# Antibody variants against a DUF433 domain-containing protein

The target is a DUF433 domain-containing protein from Actinomycetes.

Target sequence: MTAAAIEPEPVPLTRDAAGRLVVIGTRVPLDTLVAAFERGDSPEAIHESYPTVSLGDIYAIFTYCVRHRDDVNAYLAGRAEERGAQRAEIETRFPPDGLRAKLLARPDA

Starting antibody Fv, numbered sequentially along each chain: VH: QVQLVQSGAEVKKPGASVKVSCKAFGYTFTDHGMHWVRQAPGQGLEWVGWITRQLGLTRYAQKFQGRVTMTRDTSISTAYMELSRLRSDDTAVYYCARGQGRSPFVLDSWGQGTMVTVSS VL: DIQMTQSPSSVSASVGDRVTIACQASQYIDNKLNWYQQRPGKAPQLLIYAASNLQSGVPSRFSGSGSGTDFTLTINSLQPEDFATYYCQQYADYYLTFGGGTKLEIK

Predicted structure:
């Protein structure tokens, strides 16, 4: 063997019951790790903040994001659509004008 | 000195697309995300979306989802915003704005703006 | 979406006056609010970030306060260059929303 066999490693992500991508063996969403990294937290600082996610998994996930931007962007856009649909359902039950009026009418608190 | 220089004014017909560029100077381009904000004549500021600094991921305001694409070419320190299926209410000045490195939603430097006029 | 309501929509004041501009969020946003100044025909400029932190190079007559849902921008001893439009901007939900703006005019 002229070089060591390099086995492909699967990205350590799975879907939870709500369809969110989470780190395998944890409840930590992909979105959470991405937001922290883009805020400027190092992978090591993120590991300290989310110790159930191994440092190796954090690096693997960010490598996946860089190599699969179109897929990750489509996932993130789908989550934005899900959040919009959930907000529309809430707004049907609690119309935004009514909620906004309540918030604006609150006394000095 | 940080500077963002945008491409020139554009006149487009409804249904067309426009691609605005924003060239960055005076900082390490990949240390900062890039936002796009528009302002219709006589109106306020409206966030369009951004591309993230390290991973190059995108997030768009809901009303632009499906019509806008933000990209960058890190080799020439340039960000792009493309808006498709233009209509008259897309007439606005489009700004690029740099996010602060550690606070990416603080827009600490702005381009000069690009007027996009959509008229039939 | 988190909606930002600015008041007043315009204000007339004289050089030397003290002016307070309000911004109210439709839900709790902690201190995740910025203020921008836009002079006529110019791009916006950052004044205040994270509710109360003065951006480098901004005169000390500008100050910001508030948290939660209610925020204010205060300009002490107005100068001629301060007559502009002011915008607040929230970022609590990873989507940026601007207030409608407050135009500060010379009396």
């Amino acid at each position: 063997m002229t070089a060591a066999a390099i086995e492909p490693e699967p990205v350590p992500l799975t879907r939870d019951a709500a369809g969110r991508l989470v780190v395998i063996g944890t409840r930590v969403p992909l979105d959470t790790l991405v937001a922290a990294f883009e805020r400027g937290d190092s992978p090591e600082a993120i590991h300290e903040s989310y110790p159930t996610v191994s440092l190796g998994d954090i690096y693997a996930i960010f490598t996946y994001c860089v190599r699969h931007r179109d897929d990750v962007n489509a996932y993130l856009a789908g989550r934005a659509e899900e959040r919009g649909a959930q907000r529309a359902e809430i707004e049907t039950r609690f119309p935004p004008d009514g909620l906004r009026a309540k918030l604006l009418a609150r006394p000095d608190a | 000195q940080v500077q963002l220089v945008q491409s020139g004014a554009e006149v487009k017909k409804p249904g067309a697309s426009v691609k605005v560029s924003c060239k960055a100077f005076g900082y390490t381009f990949t240390d900062h995300g890039m936002h796009w904000v528009r302002q219709a004549p006589g109106q306020g500021l409206e966030w369009v979306g951004w591309i993230t600094r390290q991973l190059g991921l995108t997030r768009y305001a809901q009303k632009f989802q499906g019509r806008v694409t933000m990209t960058r070419d890190t080799s020439i320190s340039t960000a792009y915003m493309e808006l498709s299926r233009l209509r008259s209410d897309d007439t606005a000045v489009y700004y690029c704005a740099r996010g602060q490195g550690r606070s990416p939603f603080v827009l600490d430097s702005w381009g000069q703006g690009t007027m996009v006029t959509v008229s039939s | 979406d988190i909606q930002m309501t600015q008041s007043p929509s315009s204000v007339s004041a004289s050089v030397g006056d003290r002016v307070t501009i309000a911004c109210q969020a439709s839900q709790y946003i902690d201190n995740k609010l910025n203020w921008y100044q836009q002079r006529p025909g110019k791009a916006p400029q950052l004044l205040i970030y994270a509710a109360s932190n003065l951006q480098s190079g901004v005169p000390s007559r500008f100050s910001g306060s508030g948290s939660g849902t209610d925020f204010t921008l205060t300009i002490n001893s107005l100068q001629p260059e301060d007559f502009a439009t002011y915008y607040c901007q929230q970022y609590a939900d990873y989507y940026l929303t601007f207030g409608g703006g407050t135009k500060l005019e010379i009396k």

All structures and binding outcomes here come from computation, not measurement.

## The VH loops and their VL neighbours

What happens if we swap VH threonine 52 to phenylalanine in CDR-H2 and VL glutamine 27 to tryptophan in CDR-L1? Predicted binding is reduced, so the starting design stays. VH Thr52 hydrogen-bonds to and rests against target Glu38, while VL Gln27 grazes target Arg87. Phenylalanine cannot make that hydrogen bond, but the variant has no reliable modelled position, and neither swap can be blamed alone.

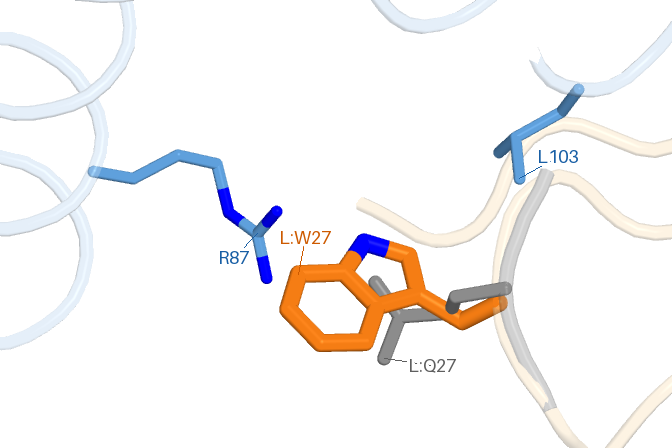
VL glutamine 27 to tryptophan, overlaid on the earlier pose near target Arg87 and Leu103, with the old side chain gray, the new one orange and target residues blue. Here and below, any dashes link polar atoms that lie close in one sampled model; a bond that most other predictions lack is treated as absent in the text.

How about VH glutamine 54 to glutamate in CDR-H2, with VH glycine 101 to proline in CDR-H3? This variant underperforms the start in silico. VH Gln54 lies against target Phe37 and has a backbone hydrogen bond to target Glu38, while VH Gly101 brushes target Glu38 and Arg39. The new arrangement is uncertain: glutamate may repel Glu38, or proline may distort its loop.

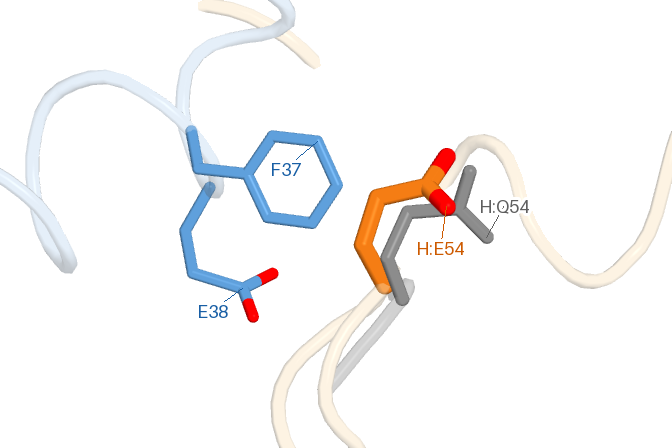
VH glutamine 54 to glutamate, beside target Phe37 and Glu38.

What do you expect from VH threonine 52 to tyrosine, with VH proline 104 to glutamine in CDR-H3? Predicted affinity is lower than at the start, and the complex cannot be modelled with confidence. Tyrosine has a hydroxyl like threonine, but probably holds it too far out for target Glu38. Losing VH Pro104 also removes a rigid ring from against target Arg39.

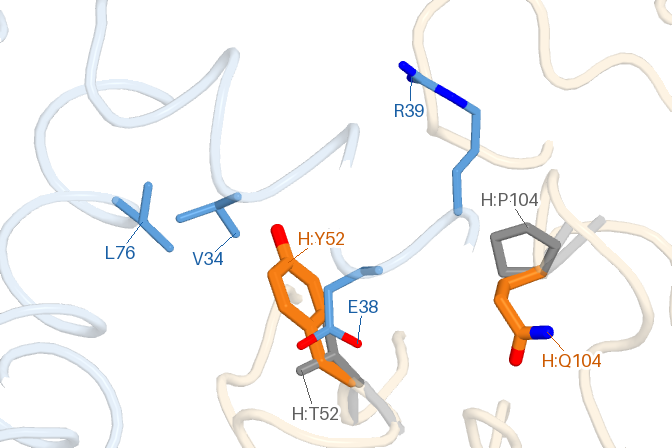
VH threonine 52 to tyrosine and proline 104 to glutamine, overlaid on the earlier pose near target Val34, Glu38, Arg39 and Leu76.

And VH leucine 55 to tyrosine with VH leucine 57 to glycine, both in CDR-H2? The pair is expected to reduce affinity, so we keep the start. VH Leu55 nestles among target Val34, Phe37, Glu38, Phe62 and Cys65, and VH Leu57 covers target Val34, Arg69 and Val72. No dependable pose emerges. Tyrosine may crowd this largely nonpolar patch, while glycine offers no side chain to cover it.

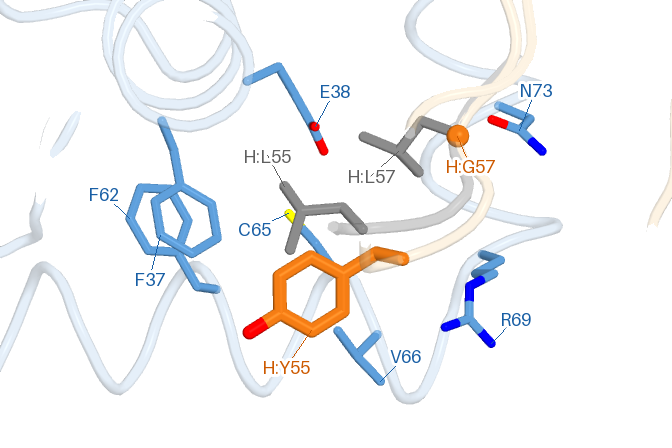
VH leucine 55 to tyrosine and leucine 57 to glycine, overlaid on the earlier pose near target Phe37, Phe62, Cys65 and Arg69.

What follows from VH threonine 52 to serine, with VL alanine 92 to aspartate in CDR-L3? Predicted binding is improved, making this the best design so far. VH Ser52 keeps the hydrogen bond and packing with target Glu38, and VL position 92 has no steady target contact before or after. VH Arg53, Gln54 and Leu55 actually lose their backbone hydrogen bonds to Glu38, so the contacts do not explain the gain.

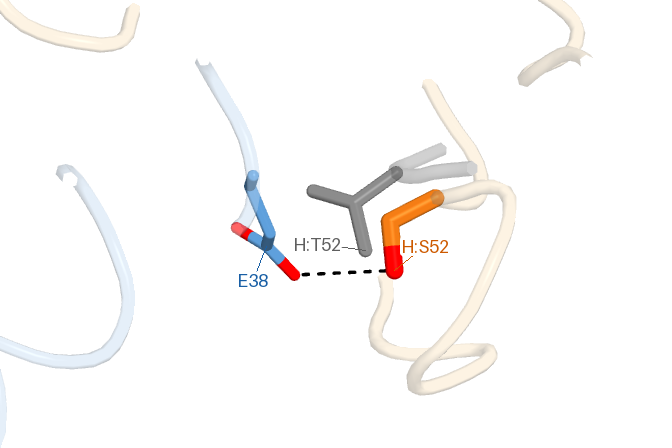
VH threonine 52 to serine, beside target Glu38.

## In and around CDR-H2

With those two swaps in place, what does VH glutamine 54 to glycine do? Predicted affinity is much higher, and the swap is carried forward. Glycine only grazes target Phe37, where glutamine packed, but the antibody shifts. VH Arg53 now hydrogen-bonds to the backbone of Phe37 and settles against target Glu38 and Gly40, while VH Leu55 leaves target Cys65. Glycine's small size and backbone freedom may let its neighbour reach the surface.

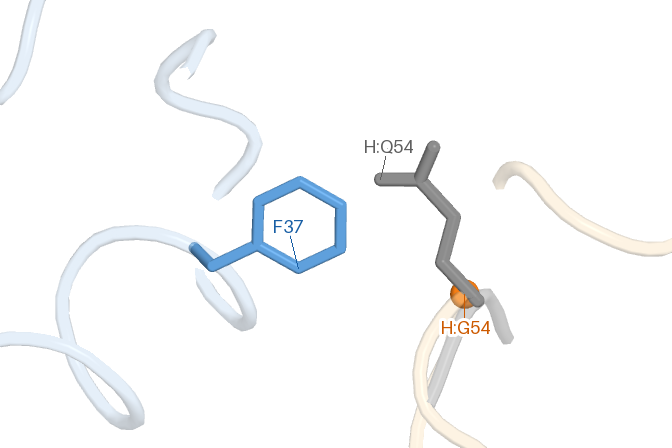
VH glutamine 54 to glycine, beside target Phe37.

Where does VH glycine 54 to proline take us, together with VH glycine 33 to alanine in CDR-H1? In silico, the variant underperforms the best design so far. VH position 33 makes no steady target contact either way. VH Pro54 meets target Phe62, VH Leu55 regains target Cys65, and VH Arg59 forms a salt bridge with target Glu38. Yet VH Arg53 loses its newly gained contacts, which may matter more than these additions.

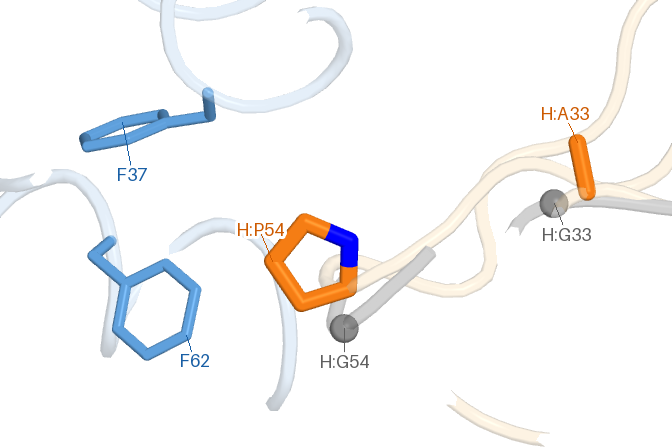
VH glycine 54 to proline and glycine 33 to alanine, with target Phe37 and Phe62.

Further along CDR-H2, what about VH threonine 58 to tyrosine and VH arginine 59 to methionine? Predicted binding is greatly reduced. VH Thr58 hydrogen-bonds to target Asn73 through both backbone and side chain, and VH Arg59 leans on target Leu76. Tyrosine probably cannot reproduce that compact polar pairing, although the variant's placement is unreliable and methionine may contribute.

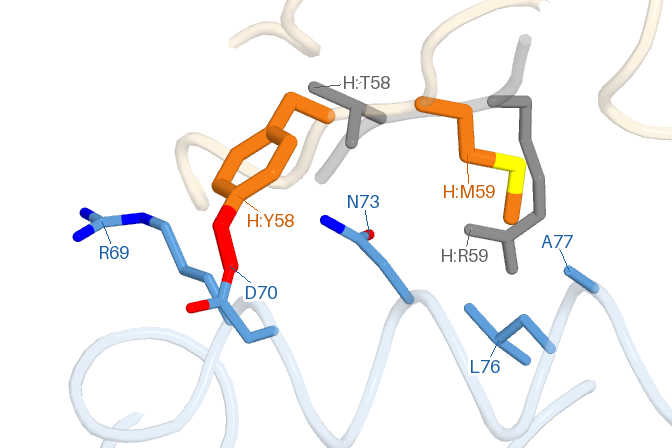
VH threonine 58 to tyrosine and arginine 59 to methionine, near target Arg69, Asn73 and Leu76.

How does VH leucine 57 to threonine fare on its own? It is expected to reduce affinity sharply. The leucine lies against target Val34, Arg69, Val72 and Asn73, and the variant yields no trustworthy pose. A shorter, more polar side chain presumably covers the valines poorly, which would also fit the earlier variant with glycine here.

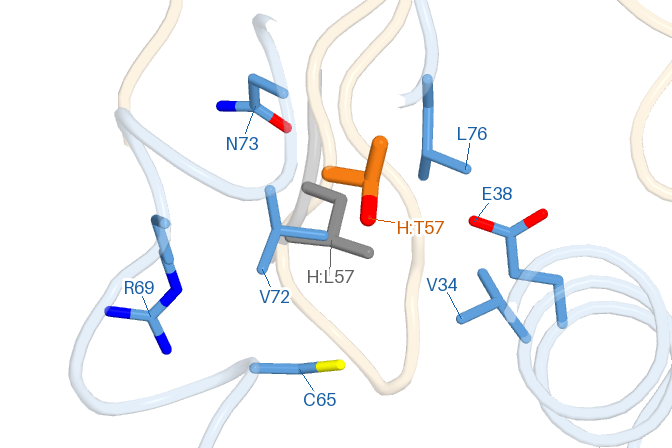
VH leucine 57 to threonine, overlaid on the earlier pose near target Val34, Arg69, Val72 and Asn73.

What if we swap VH serine 52 to glutamate? Predicted affinity is far lower. Serine hydrogen-bonds to target Glu38, whereas glutamate would bring a like charge toward it, though its actual placement is uncertain. Taken with the phenylalanine and tyrosine variants, this suggests that the site suits a small, uncharged side chain.

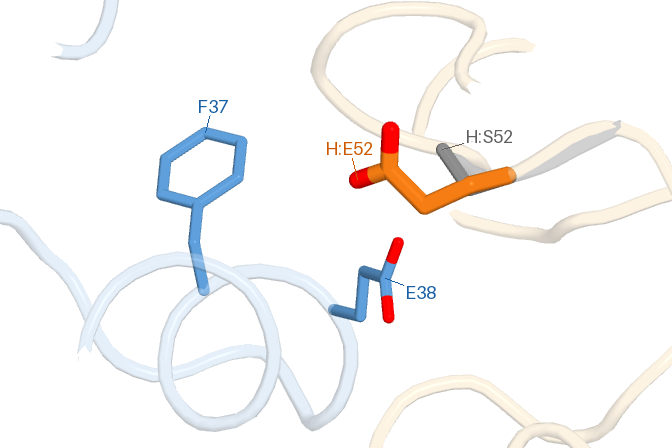
VH serine 52 to glutamate, overlaid on the earlier pose near target Phe37 and Glu38.

## The VL loops and VH position 59

What comes of VH arginine 59 to leucine, with VL tyrosine 94 to arginine in CDR-L3? The variant underperforms by a wide margin in silico and is set aside. VH position 59 trades packing against target Leu76 for target Ala77. Where VL Tyr94 lightly touches target Arg83, its replacement puts two positive charges close together. Repulsion is plausible, but the pair does not isolate it.

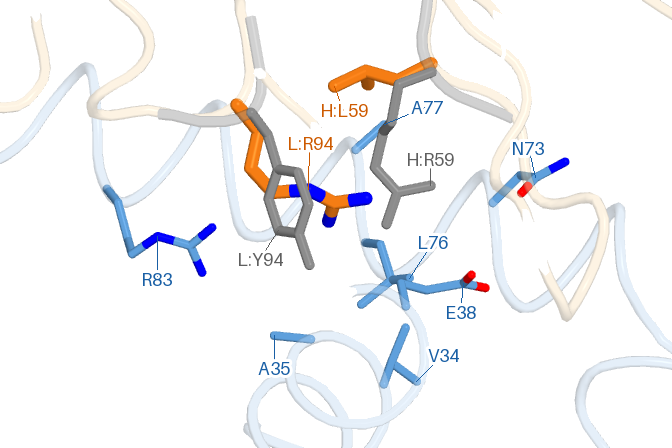
VL tyrosine 94 to arginine and VH arginine 59 to leucine, near target Glu38, Leu76, Ala77 and Arg83.

How would you rank VL lysine 32 to glutamate in CDR-L1, with VL tyrosine 95 to phenylalanine in CDR-L3? Together they are expected to enhance affinity, and both join the best design so far. VL Tyr95 only skims target Ala77 and Ala80, whereas phenylalanine packs against Ala80, a suitable nonpolar partner. As the pose shifts, VL Tyr94 reaches Ala77, VH Arg59 gains a salt bridge with target Glu38, and VH Ser52 loses its hydrogen bond to that residue. VL position 32 has no steady target contact in either form, but may contribute indirectly.

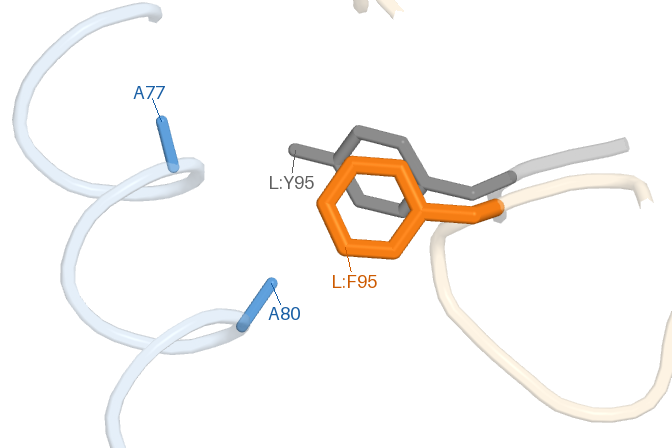
VL tyrosine 95 to phenylalanine, beside target Ala77 and Ala80.

What does VL glutamine 27 to tryptophan do by itself? Predicted binding is essentially unchanged, so glutamine stays. In the best design so far, it hydrogen-bonds to and rests on target Arg87. Tryptophan spreads across target Arg87, Ile90 and Glu91 without that bond, and VH Leu57 loses contact with target Asn73. The gains and losses may simply cancel.

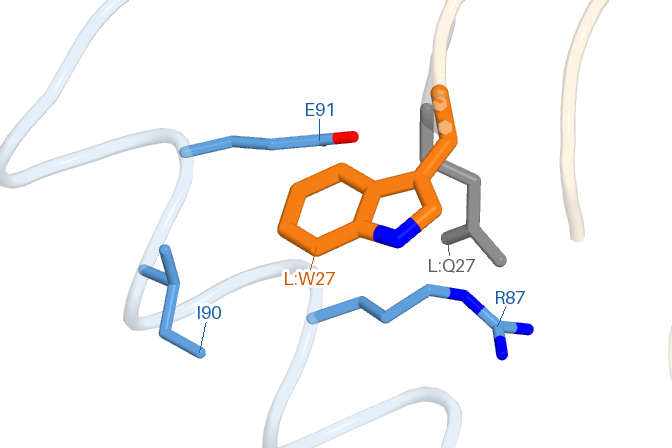
VL glutamine 27 to tryptophan, beside target Arg87, Ile90 and Glu91.

## The arginines of CDR-H2

And VH arginine 59 to leucine, this time alone? Predicted affinity is lower, so arginine stays. Leucine exchanges the salt bridge with target Glu38 for packing against target Ala77. In the shifted pose, VH Ser52 and the backbone of VH Gly54 hydrogen-bond to Glu38, and VH Leu55 reaches target Val34. However, VH Trp50 leaves Glu38, and VH Leu57 leaves target Val34 and Asn73. The new contacts apparently do not repay the losses.

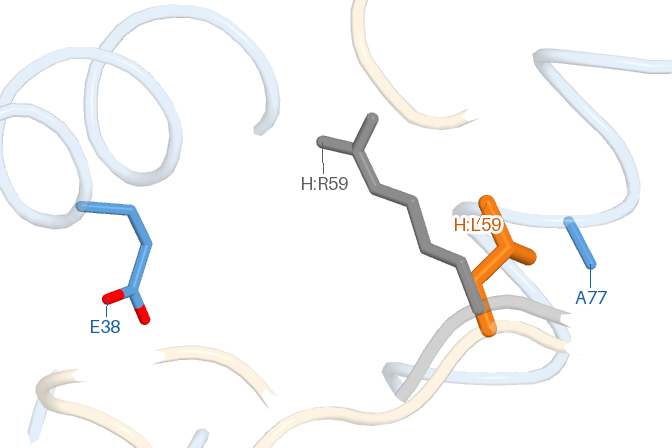
VH arginine 59 to leucine, with target Glu38 and Ala77.

What happens with VH arginine 53 to glutamate and VH glycine 56 to glutamate? Predicted binding is strongly reduced, and neither swap is kept. VH Arg53 hydrogen-bonds to the backbone of target Phe37, and VH Gly56 just reaches target Arg69. The variant cannot be placed reliably, but losing that bond and adding negative charge near target Glu38 and Asp41 are plausible causes.

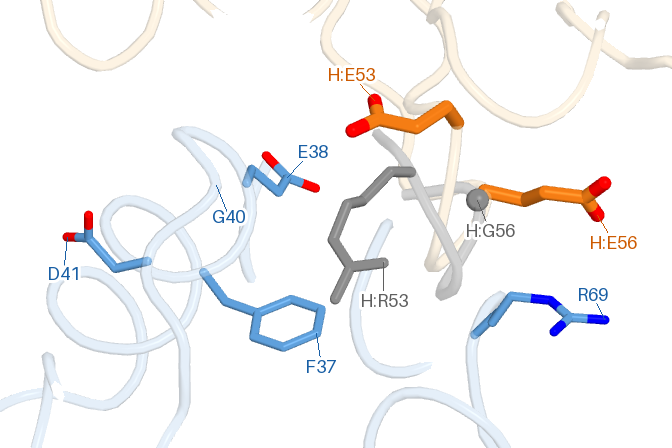
VH arginine 53 to glutamate and glycine 56 to glutamate, near target Phe37, Glu38, Asp41 and Arg69.

## The whole interface

The best design overall carries VH Ser52 and Gly54 with VL Glu32, Asp92 and Phe95. It far outperforms the start in silico, and its interface is modelled with moderate confidence.

Final sequence: VH: QVQLVQSGAEVKKPGASVKVSCKAFGYTFTDHGMHWVRQAPGQGLEWVGWISRGLGLTRYAQKFQGRVTMTRDTSISTAYMELSRLRSDDTAVYYCARGQGRSPFVLDSWGQGTMVTVSS VL: DIQMTQSPSSVSASVGDRVTIACQASQYIDNELNWYQQRPGKAPQLLIYAASNLQSGVPSRFSGSGSGTDFTLTINSLQPEDFATYYCQQYDDYFLTFGGGTKLEIK

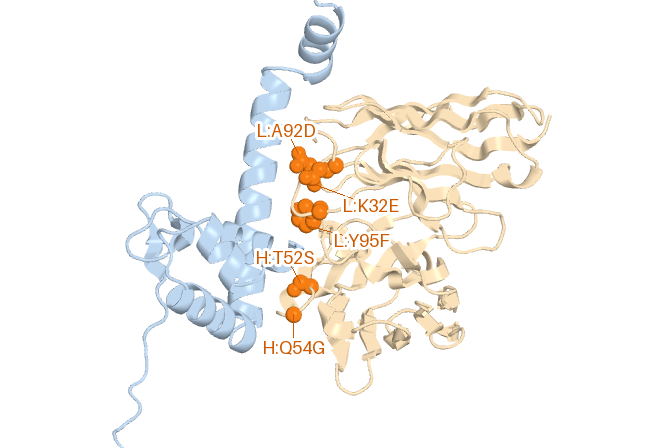
The final complex, with the target pale blue, the binder pale orange and side chains that differ from the start as orange spheres.

So what does this target want from a binder? The predictions favor an interface carried by CDR-H2. VH Leu55 and Leu57 cover the nonpolar surface around target Val34, Phe37, Phe62 and Val72, and VH Thr58 hydrogen-bonds to target Asn73. A small residue suits VH position 52, and glycine suits VH position 54. Arginines at VH positions 53 and 59 engage the target's Phe37 backbone and Glu38, respectively.

Around this core, VH Arg102 pairs with target Asp41, VH Pro104 rests on target Arg39, and aromatic rings at VL positions 94 and 95 cover the helix around target Ala80.

The predictions argue most directly against glutamate at VH position 52, shortening VH Leu57 and giving up the VH Arg59 salt bridge. Paired swaps add more tentative warnings against large rings at VH positions 52, 55 and 58, further acidic residues in CDR-H2, and positive charge beside target Arg83.